# Tuning a nanobody against a helix-turn-helix protein

The target was a helix-turn-helix protein from Eubacteriales, possibly one domain of a larger chain.

Target sequence: MEPMYLSIQQKETGRQIKRLLSEHGYTVKDVQTVMGFENPQAVYKWISGKSLPSLDNFIILSRLLHTSIEDILVIDGDIVRLWYILFRKLN

Starting nanobody (VHH): QVQLQESGGGLVQPGGSLRLSCAASGSTSSIDVMGWYRQVPGKERELVATIDSDGDTNFADSARGRFTISRGNAKNTVYLQMNNLKPEDTAVYYCWSLGADDGDDETWGQGTQVTVSS

Predicted starting complex, target first:
């Protein structure tokens, strides 16, 4: 069994957060309010890719956006893609 | 990294207007968001307005409808147009920026005083 090399693409995840918020008509201020933050810097840092939300923050985002945490994440994993390609060839 | 220089503060009568400017220098190509916060002595800094690289804006409720924010042609300068100023707008106004590239690129200016006297 080979190691899996999966990583969260932090900058692209931030862009995905921004896209999903826009699709639902939510602003940075709306997210700030739902999270209980006094100022919006943390939310801007997520969107800019300077930090990731904590796991608890991801749970709240998933509820706000009506989607799964994994749909919010952007993951880079070439080895997993190769295994799925090979698996499909068994059909 | 990025350095921020504010200008345009001063003394104004209630109902008056001021335009604040903030010029960014240094590694400015990565700036993703710029904006303005303000601080009254004894209180925490509070958001006034931000503008991102797509032109999307965010305003505090106290500023909405009276203030506008814009970026200059080179996108290294941000302007805050403050209209219908009230005594409660008196504060030190700080420029703020956030970059998207390596390291912590959150940067604050030194602040410019705005005083609205009745």
């Amino acid at each position: 069994m080979e190691p899996m090399y999966l990583s969260i693409q932090q900058k692209e995840t931030g862009r995905q957060i921004k896209r999903l918020l826009s699709e639902h008509g939510y602003t940075v201020k709306d997210v700030q309010t739902v999270m209980g933050f006094e100022n919006p810097q943390a939310v801007y840092k997520w969107i800019s890719g300077k930090s990731l939300p904590s796991l608890d923050n991801f749970i709240i985002l998933s509820r706000l956006l009506h989607t799964s945490i994994e749909d919010i994440l952007v993951i880079d994993g070439d080895i997993v893609r190769l295994w799925y390609i090979l698996f499909r060839k068994l059909n | 990294q990025v350095q921020l220089q504010e200008s345009g503060g001063g003394l104004v009568q209630p109902g008056g207007s001021l335009r604040l400017s903030c010029a960014a220098s240094g590694s400015t190509s990565s700036i993703d968001v710029m904006g303005w916060y303000r601080q009254v002595p004894g209180k925490e800094r509070e958001l006034v307005a931000t503008i991102d690289s797509d032109g999307d804006t965010n305003f505090a409720d106290s500023a909405r409808g009276r203030f506008t924010i814009s970026r200059g042609n080179a996108k290294n300068t941000v302007y805050l147009q403050m209209n219908n100023l009230k005594p409660e707008d008196t504060a030190v106004y700080y420029c703020w920026s956030l970059g998207a590239d390596d390291g912590d690129d959150e940067t604050w200016g030194q602040g410019t005083q705005v005083t609205v006297s009745s």

No binder here was made or assayed, so every structure and outcome is a computed prediction. Nanobody residues are numbered sequentially along the chain.

The target site was rich in lysine. Its helices supplied K11, K18, V28, K29, Q32, P40, Q41, Y44, K45 and S48, and its loops added N39 and K50. The starting nanobody met it with all three CDR loops and part of its framework. Each variant was compared with the parent sequence, meaning the best design up to that point.

## 1. Position 106

The first mutation was E to L at position 106 in CDR3, where the glutamate formed a salt bridge with target K45. Predicted affinity decreased sharply, and the variant could not be placed reliably on the target. Leucine has no charge to offer a lysine, so the missing bridge was the likely cause.

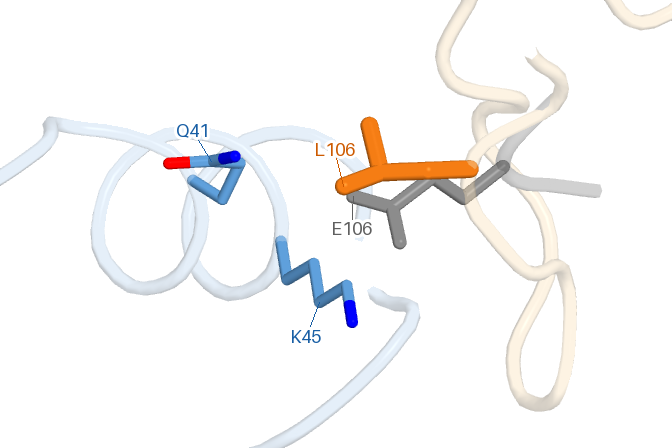
E to L at position 106, laid onto the parent's pose near target Q41 and K45, with the old side chain gray, the new one orange and target residues blue. Here and below, any dashes link polar atoms that lie close in one sampled model; the text follows the consensus of the predictions, so the two can differ.

## 2. Positions 104 and 105

Two CDR3 aspartates that only grazed target K50 were lengthened together, D to E at positions 104 and 105. The variant ranked worse, and its binding pose was uncertain. Since the charge was preserved, side-chain length or loop shape may have mattered, but such faint contacts explain little.

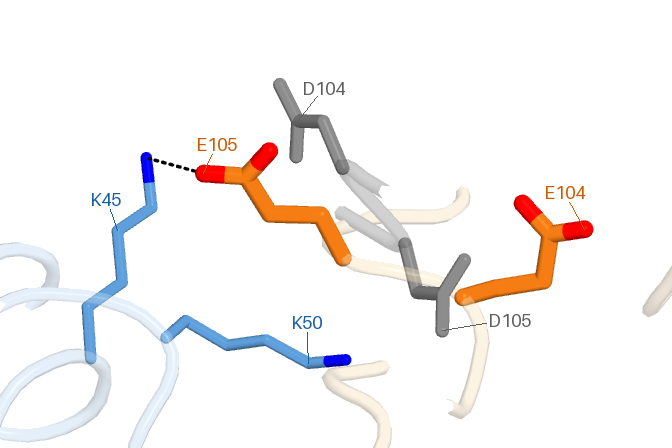
D to E at positions 104 and 105, with target K45 and K50.

## 3. Positions 99 and 103

This variant combined G to P at position 99 with G to R at position 103, both in CDR3. Each glycine lay at the edge of contact with target K50, and G99 also brushed S48.

Predicted affinity increased greatly, and the variant became the parent sequence. P99 made a backbone hydrogen bond to target K50, while R103 found no lasting partner. Nearby, the nanobody's L98 now rested against K50, and D102 gained a salt bridge with target K11, which had originally paired with D101. Replacing flexible glycines, especially with proline, may have steadied the loop in a useful shape, though neither mutation was tried alone.

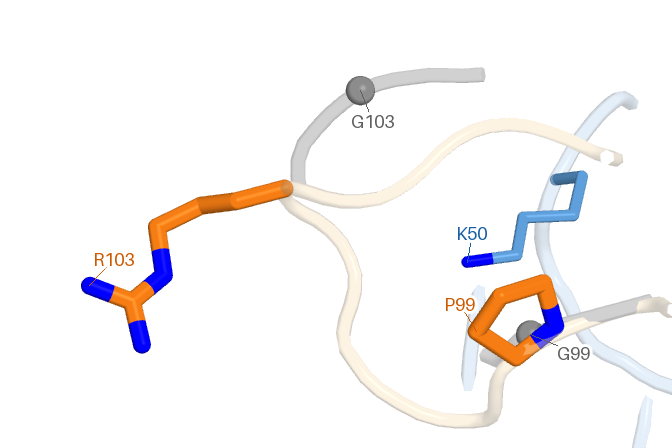
G to P at position 99 and G to R at position 103, with target K50.

## 4. Position 58

In CDR2, N58 made glancing contact with target V28, K29, Q32, P40 and Y44. Changing N to Y at position 58 was predicted to be very harmful, and no dependable pose emerged. With so many neighbors, the space was probably too tight for an aromatic ring.

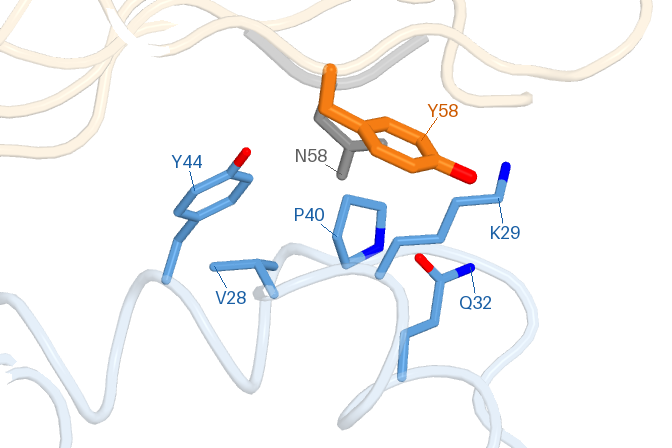
N to Y at position 58, laid onto the parent's pose among target V28, K29, Q32, P40 and Y44.

## 5. Positions 96 and 98

Next came W to Y at position 96 and L to Y at position 98, in CDR3. W96 lay against target Q41 and Y44, and L98 against Y44, K45, S48 and K50.

The pair was far inferior by the score and left the binding mode unresolved. Tyrosine is smaller than tryptophan and bulkier and more polar than leucine, so either swap could have spoiled the fit around target Y44.

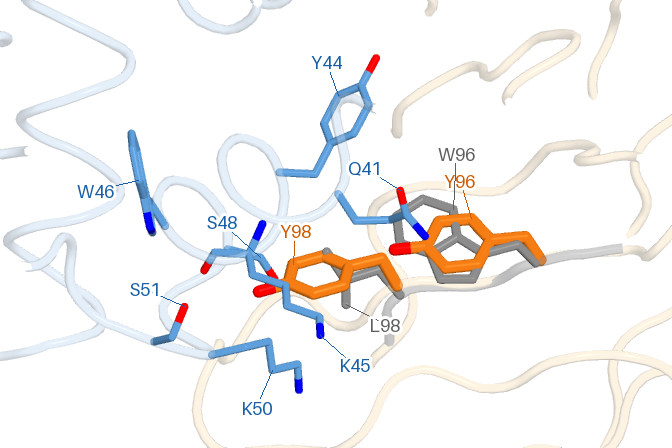
W to Y at position 96 and L to Y at position 98, laid onto the parent's pose near target Q41, Y44, K45, S48 and K50.

## 6. Position 32

D32 in CDR1 sat against target S48 and hydrogen-bonded to it. With D to E at position 32, predicted affinity decreased. The glutamate lost the bond and only skimmed the serine. Its extra carbon likely carried the carboxylate out of position, a reminder that equal charge does not guarantee equal geometry.

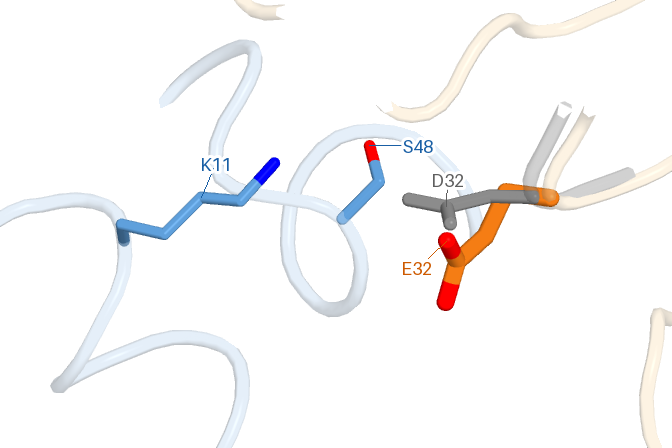
D to E at position 32, with target K11 and S48.

## 7. Positions 58 and 101

N to D at position 58 was paired with D to R at position 101. N58 had loosely contacted the patch around target K29, and D101 in CDR3 made a backbone hydrogen bond to target K50.

This variant ranked much worse. D58 bonded to the backbone of target K29, but the nanobody's F59 lost its own backbone bond to that residue. R101 kept the link to K50. Reversing a charge near target lysines may have been costly, as may the rearrangement at K29, and the two could not be separated.

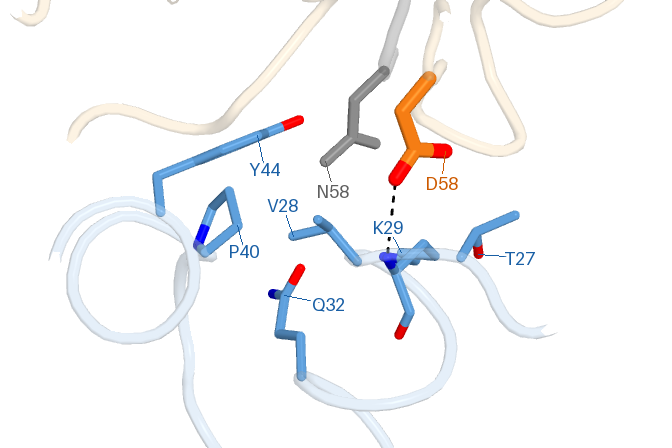
N to D at position 58, with target V28, K29, Q32, P40 and Y44.

## 8. Position 58

N to F at position 58 replaced the asparagine lying lightly among target V28, K29, Q32, P40 and Y44. The result was a steep decrease in predicted affinity, without a trustworthy pose. Phenylalanine is tyrosine minus the hydroxyl, so their similar outcomes pointed to the ring's bulk as the problem.

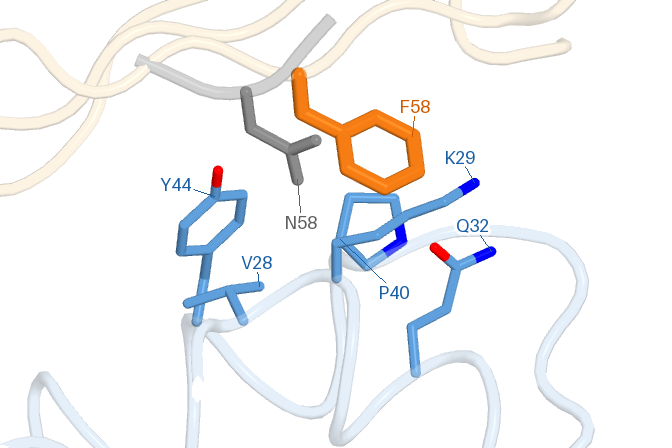
N to F at position 58, with target V28, K29, Q32, P40 and Y44.

## 9. Positions 101 and 104

In the parent sequence, D101 and D104 both made backbone hydrogen bonds to target K50. The mutations were D to E at position 101 and D to G at position 104.

Together they were predicted to be strongly harmful, and the nanobody's placement became doubtful. Backbone bonds depend on loop shape, which a longer side chain or a flexible glycine could have disturbed. The glycine also removed a negative charge.

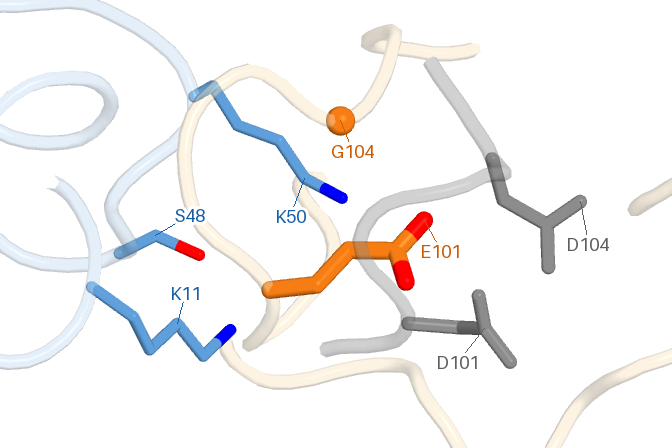
D to E at position 101 and D to G at position 104, laid onto the parent's pose near target K11, S48 and K50.

## 10. Positions 33 and 102

V to A at position 33 in CDR1 came with D to N at position 102 in CDR3. The valine touched target Y44, and the aspartate formed the salt bridge with target K11.

By the score, the variant was inferior. A33 still reached Y44, and the nanobody's N58 settled against target K29, but neutral N102 only brushed K11, S48, G49 and K50. The lost bridge was a plausible cause, although the smaller side chain at 33 may have contributed.

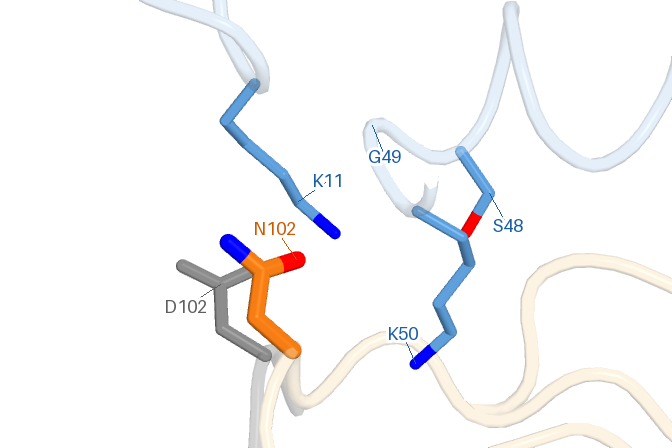
D to N at position 102, with target K11, S48, G49 and K50.

## 11. Positions 32 and 102

Here the mutation was D to S at both positions 32 and 102, whose aspartates had bonded to target S48 and K11, respectively. Predicted affinity decreased by a wide margin.

S32 hardly reached S48, and S102 traded the salt bridge for a backbone bond to target K50. The nanobody's A100 also lost its backbone bond to K11. New contacts, P99 against K50 and a bridge from D105 to target K45, apparently could not make up for these losses.

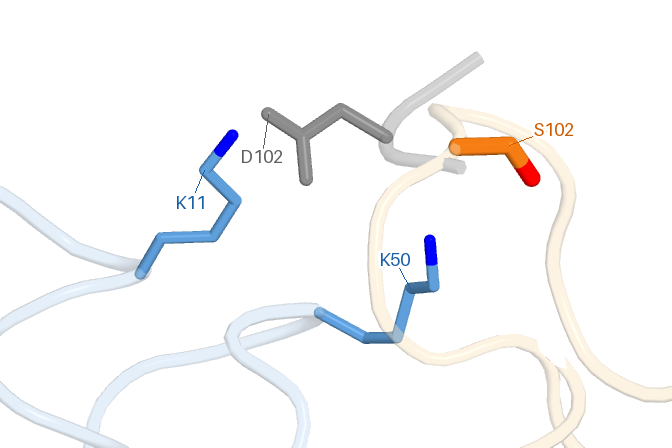
D to S at position 102, with target K11 and K50.

## 12. Positions 100 and 104

This CDR3 variant carried A to R at position 100 and D to Y at position 104. The old residues made backbone hydrogen bonds to target K11 and K50, respectively.

It ranked worse than the parent sequence, even though both bonds survived. R100 also leaned on target R15 and S48 and bonded to the backbone of I47, while the nanobody's D56 gained a bridge to target K18. However, R100 brought a positive charge close to R15, and Y104 removed a negative one. Poorer electrostatics may have outweighed the added contacts.

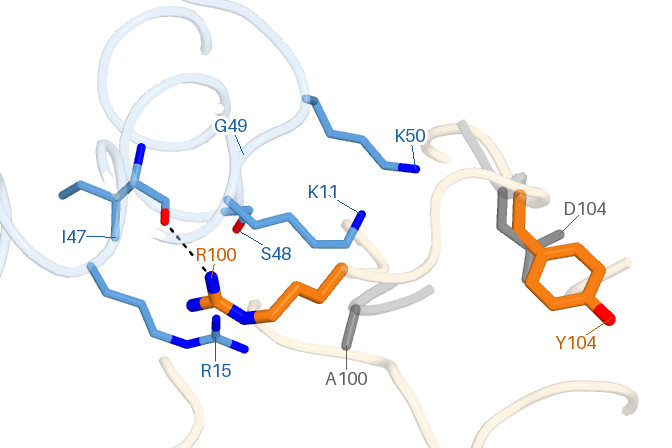
A to R at position 100 and D to Y at position 104, with target K11, R15, I47, S48 and K50.

## 13. Position 101

D101, with its backbone bond to target K50, was now mutated alone. D to G at position 101 proved far inferior by the score and gave no convincing pose. Glycine can make the same backbone bond, so the aspartate side chain probably mattered too, through its charge or its influence on loop shape.

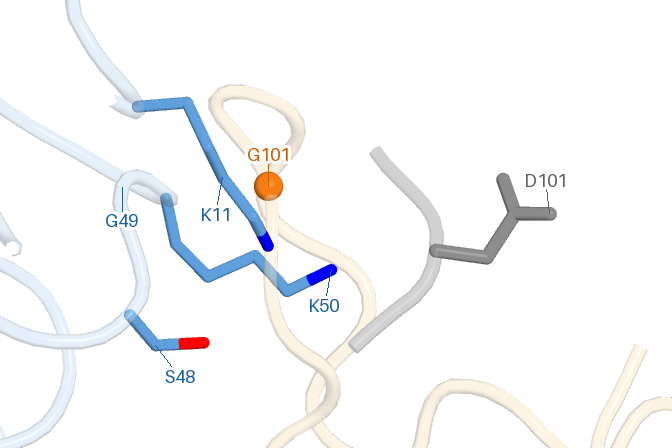
D to G at position 101, laid onto the parent's pose near target K11, S48, G49 and K50.

## 14. Position 106

E to Y at position 106 replaced a glutamate that both lay along target K45 and paired with its charge. The mutation was predicted to be severely harmful, leaving the pose in doubt. Like leucine earlier, tyrosine offered surface but no charge, strengthening the inference that K45 needed an acidic partner.

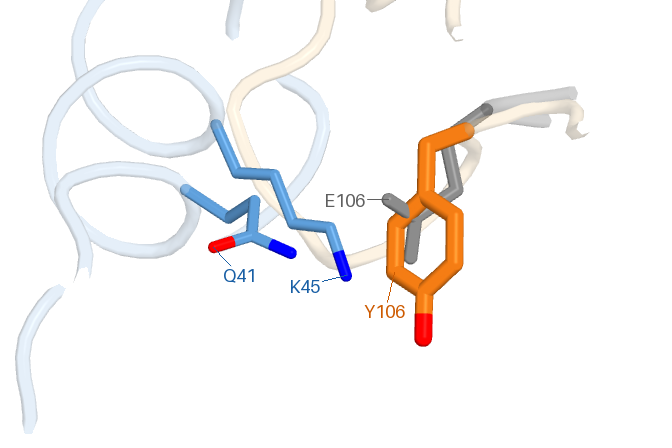
E to Y at position 106, laid onto the parent's pose near target Q41 and K45.

## 15. Position 50

The nanobody's T50, in CDR2, touched target Y44 and hydrogen-bonded to it. T to A at position 50 increased predicted affinity, and this variant became the parent sequence.

A50 stayed against Y44, and the nanobody's N58 took over the hydrogen bond. The smaller side chain may have let the tyrosine settle more comfortably while a neighbor satisfied its hydroxyl.

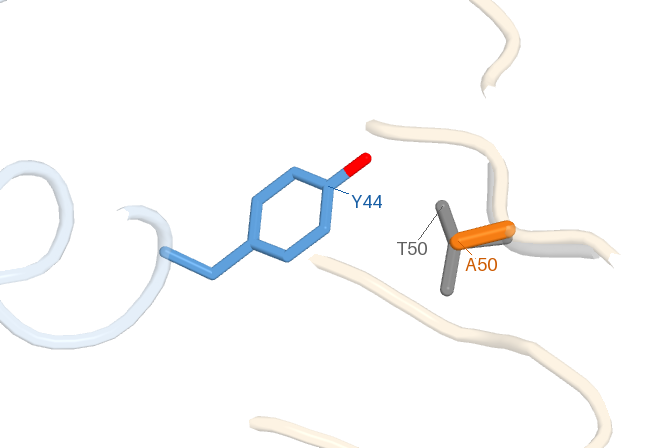
T to A at position 50, with target Y44.

## 16. Positions 58 and 102

N to L at position 58 was combined with D to H at position 102. N58 now held the hydrogen bond to target Y44, and D102 the salt bridge to target K11.

The combination ranked worse. L58 nestled against target V28, K29 and P40 but could not bond to Y44. H102 made only marginal contacts around K11 and K50, and the nanobody's A100 lost its backbone bond to K11. Either position could have accounted for the decline.

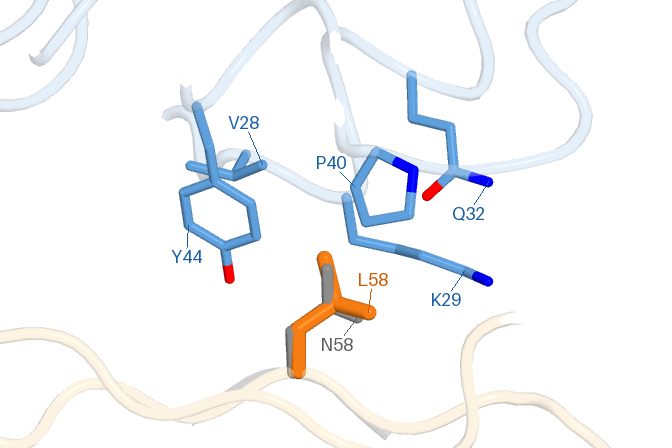
N to L at position 58, with target V28, K29, Q32, P40 and Y44.

## 17. Position 54

D to Y at position 54 altered a CDR2 residue that formed a salt bridge with target K18. The mutation was predicted to be harmless but no real help, so the parent sequence was kept. Y54 lay against the lysine instead. That contact may have offset the lost bridge, particularly since the nanobody's D52 also served K18 in the parent.

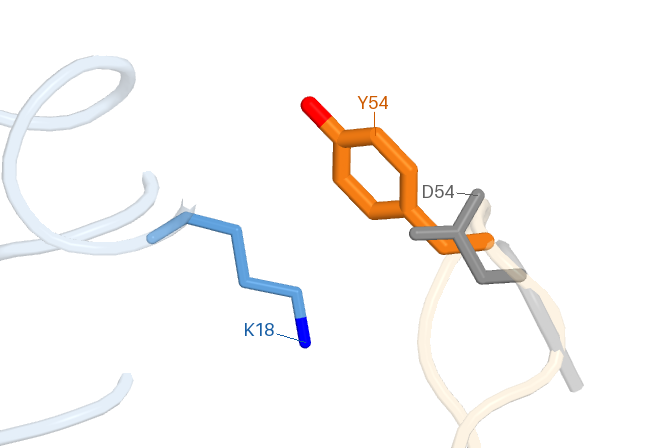
D to Y at position 54, with target K18.

## The resulting design

The best design was variant 15, carrying G to P at position 99, G to R at position 103 and T to A at position 50. It ranked far better than the start, with moderate confidence in its predicted interface.

Final sequence: QVQLQESGGGLVQPGGSLRLSCAASGSTSSIDVMGWYRQVPGKERELVAAIDSDGDTNFADSARGRFTISRGNAKNTVYLQMNNLKPEDTAVYYCWSLPADDRDDETWGQGTQVTVSS

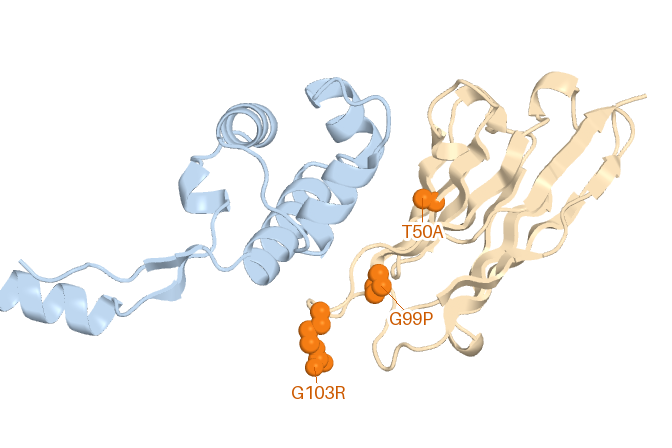
The final complex, with the target pale blue, the nanobody pale orange and the side chains that differ from the start as orange spheres.

## What this target wants

The predictions favor a close fit around target Y44, with acidic partners for the surrounding lysines. On the nanobody, V33, a small A50, W96 and L98 lined that tyrosine, while N58 supplied a hydrogen bond. Framework residues Y37, R45 and L47 held target N39, P40 and Q41, and D61 paired with K29, though none of these was varied.

Among the acids, the clearest preferences were for E106 opposite target K45, the short D32 at target S48, and D101 beside target K50. D102 at target K11 also appeared valuable, although it was never mutated alone. Position 54 accepted tyrosine. CDR3 did best with P99 and R103 together, in a loop that made backbone bonds to K11 and K50.

The predictions argue against aromatic rings at 58, uncharged residues at 106, glycine at 101 and tyrosines at both 96 and 98. They also suggest caution with lengthening aspartates, or adding positive charge where it would face the target's lysines and R15.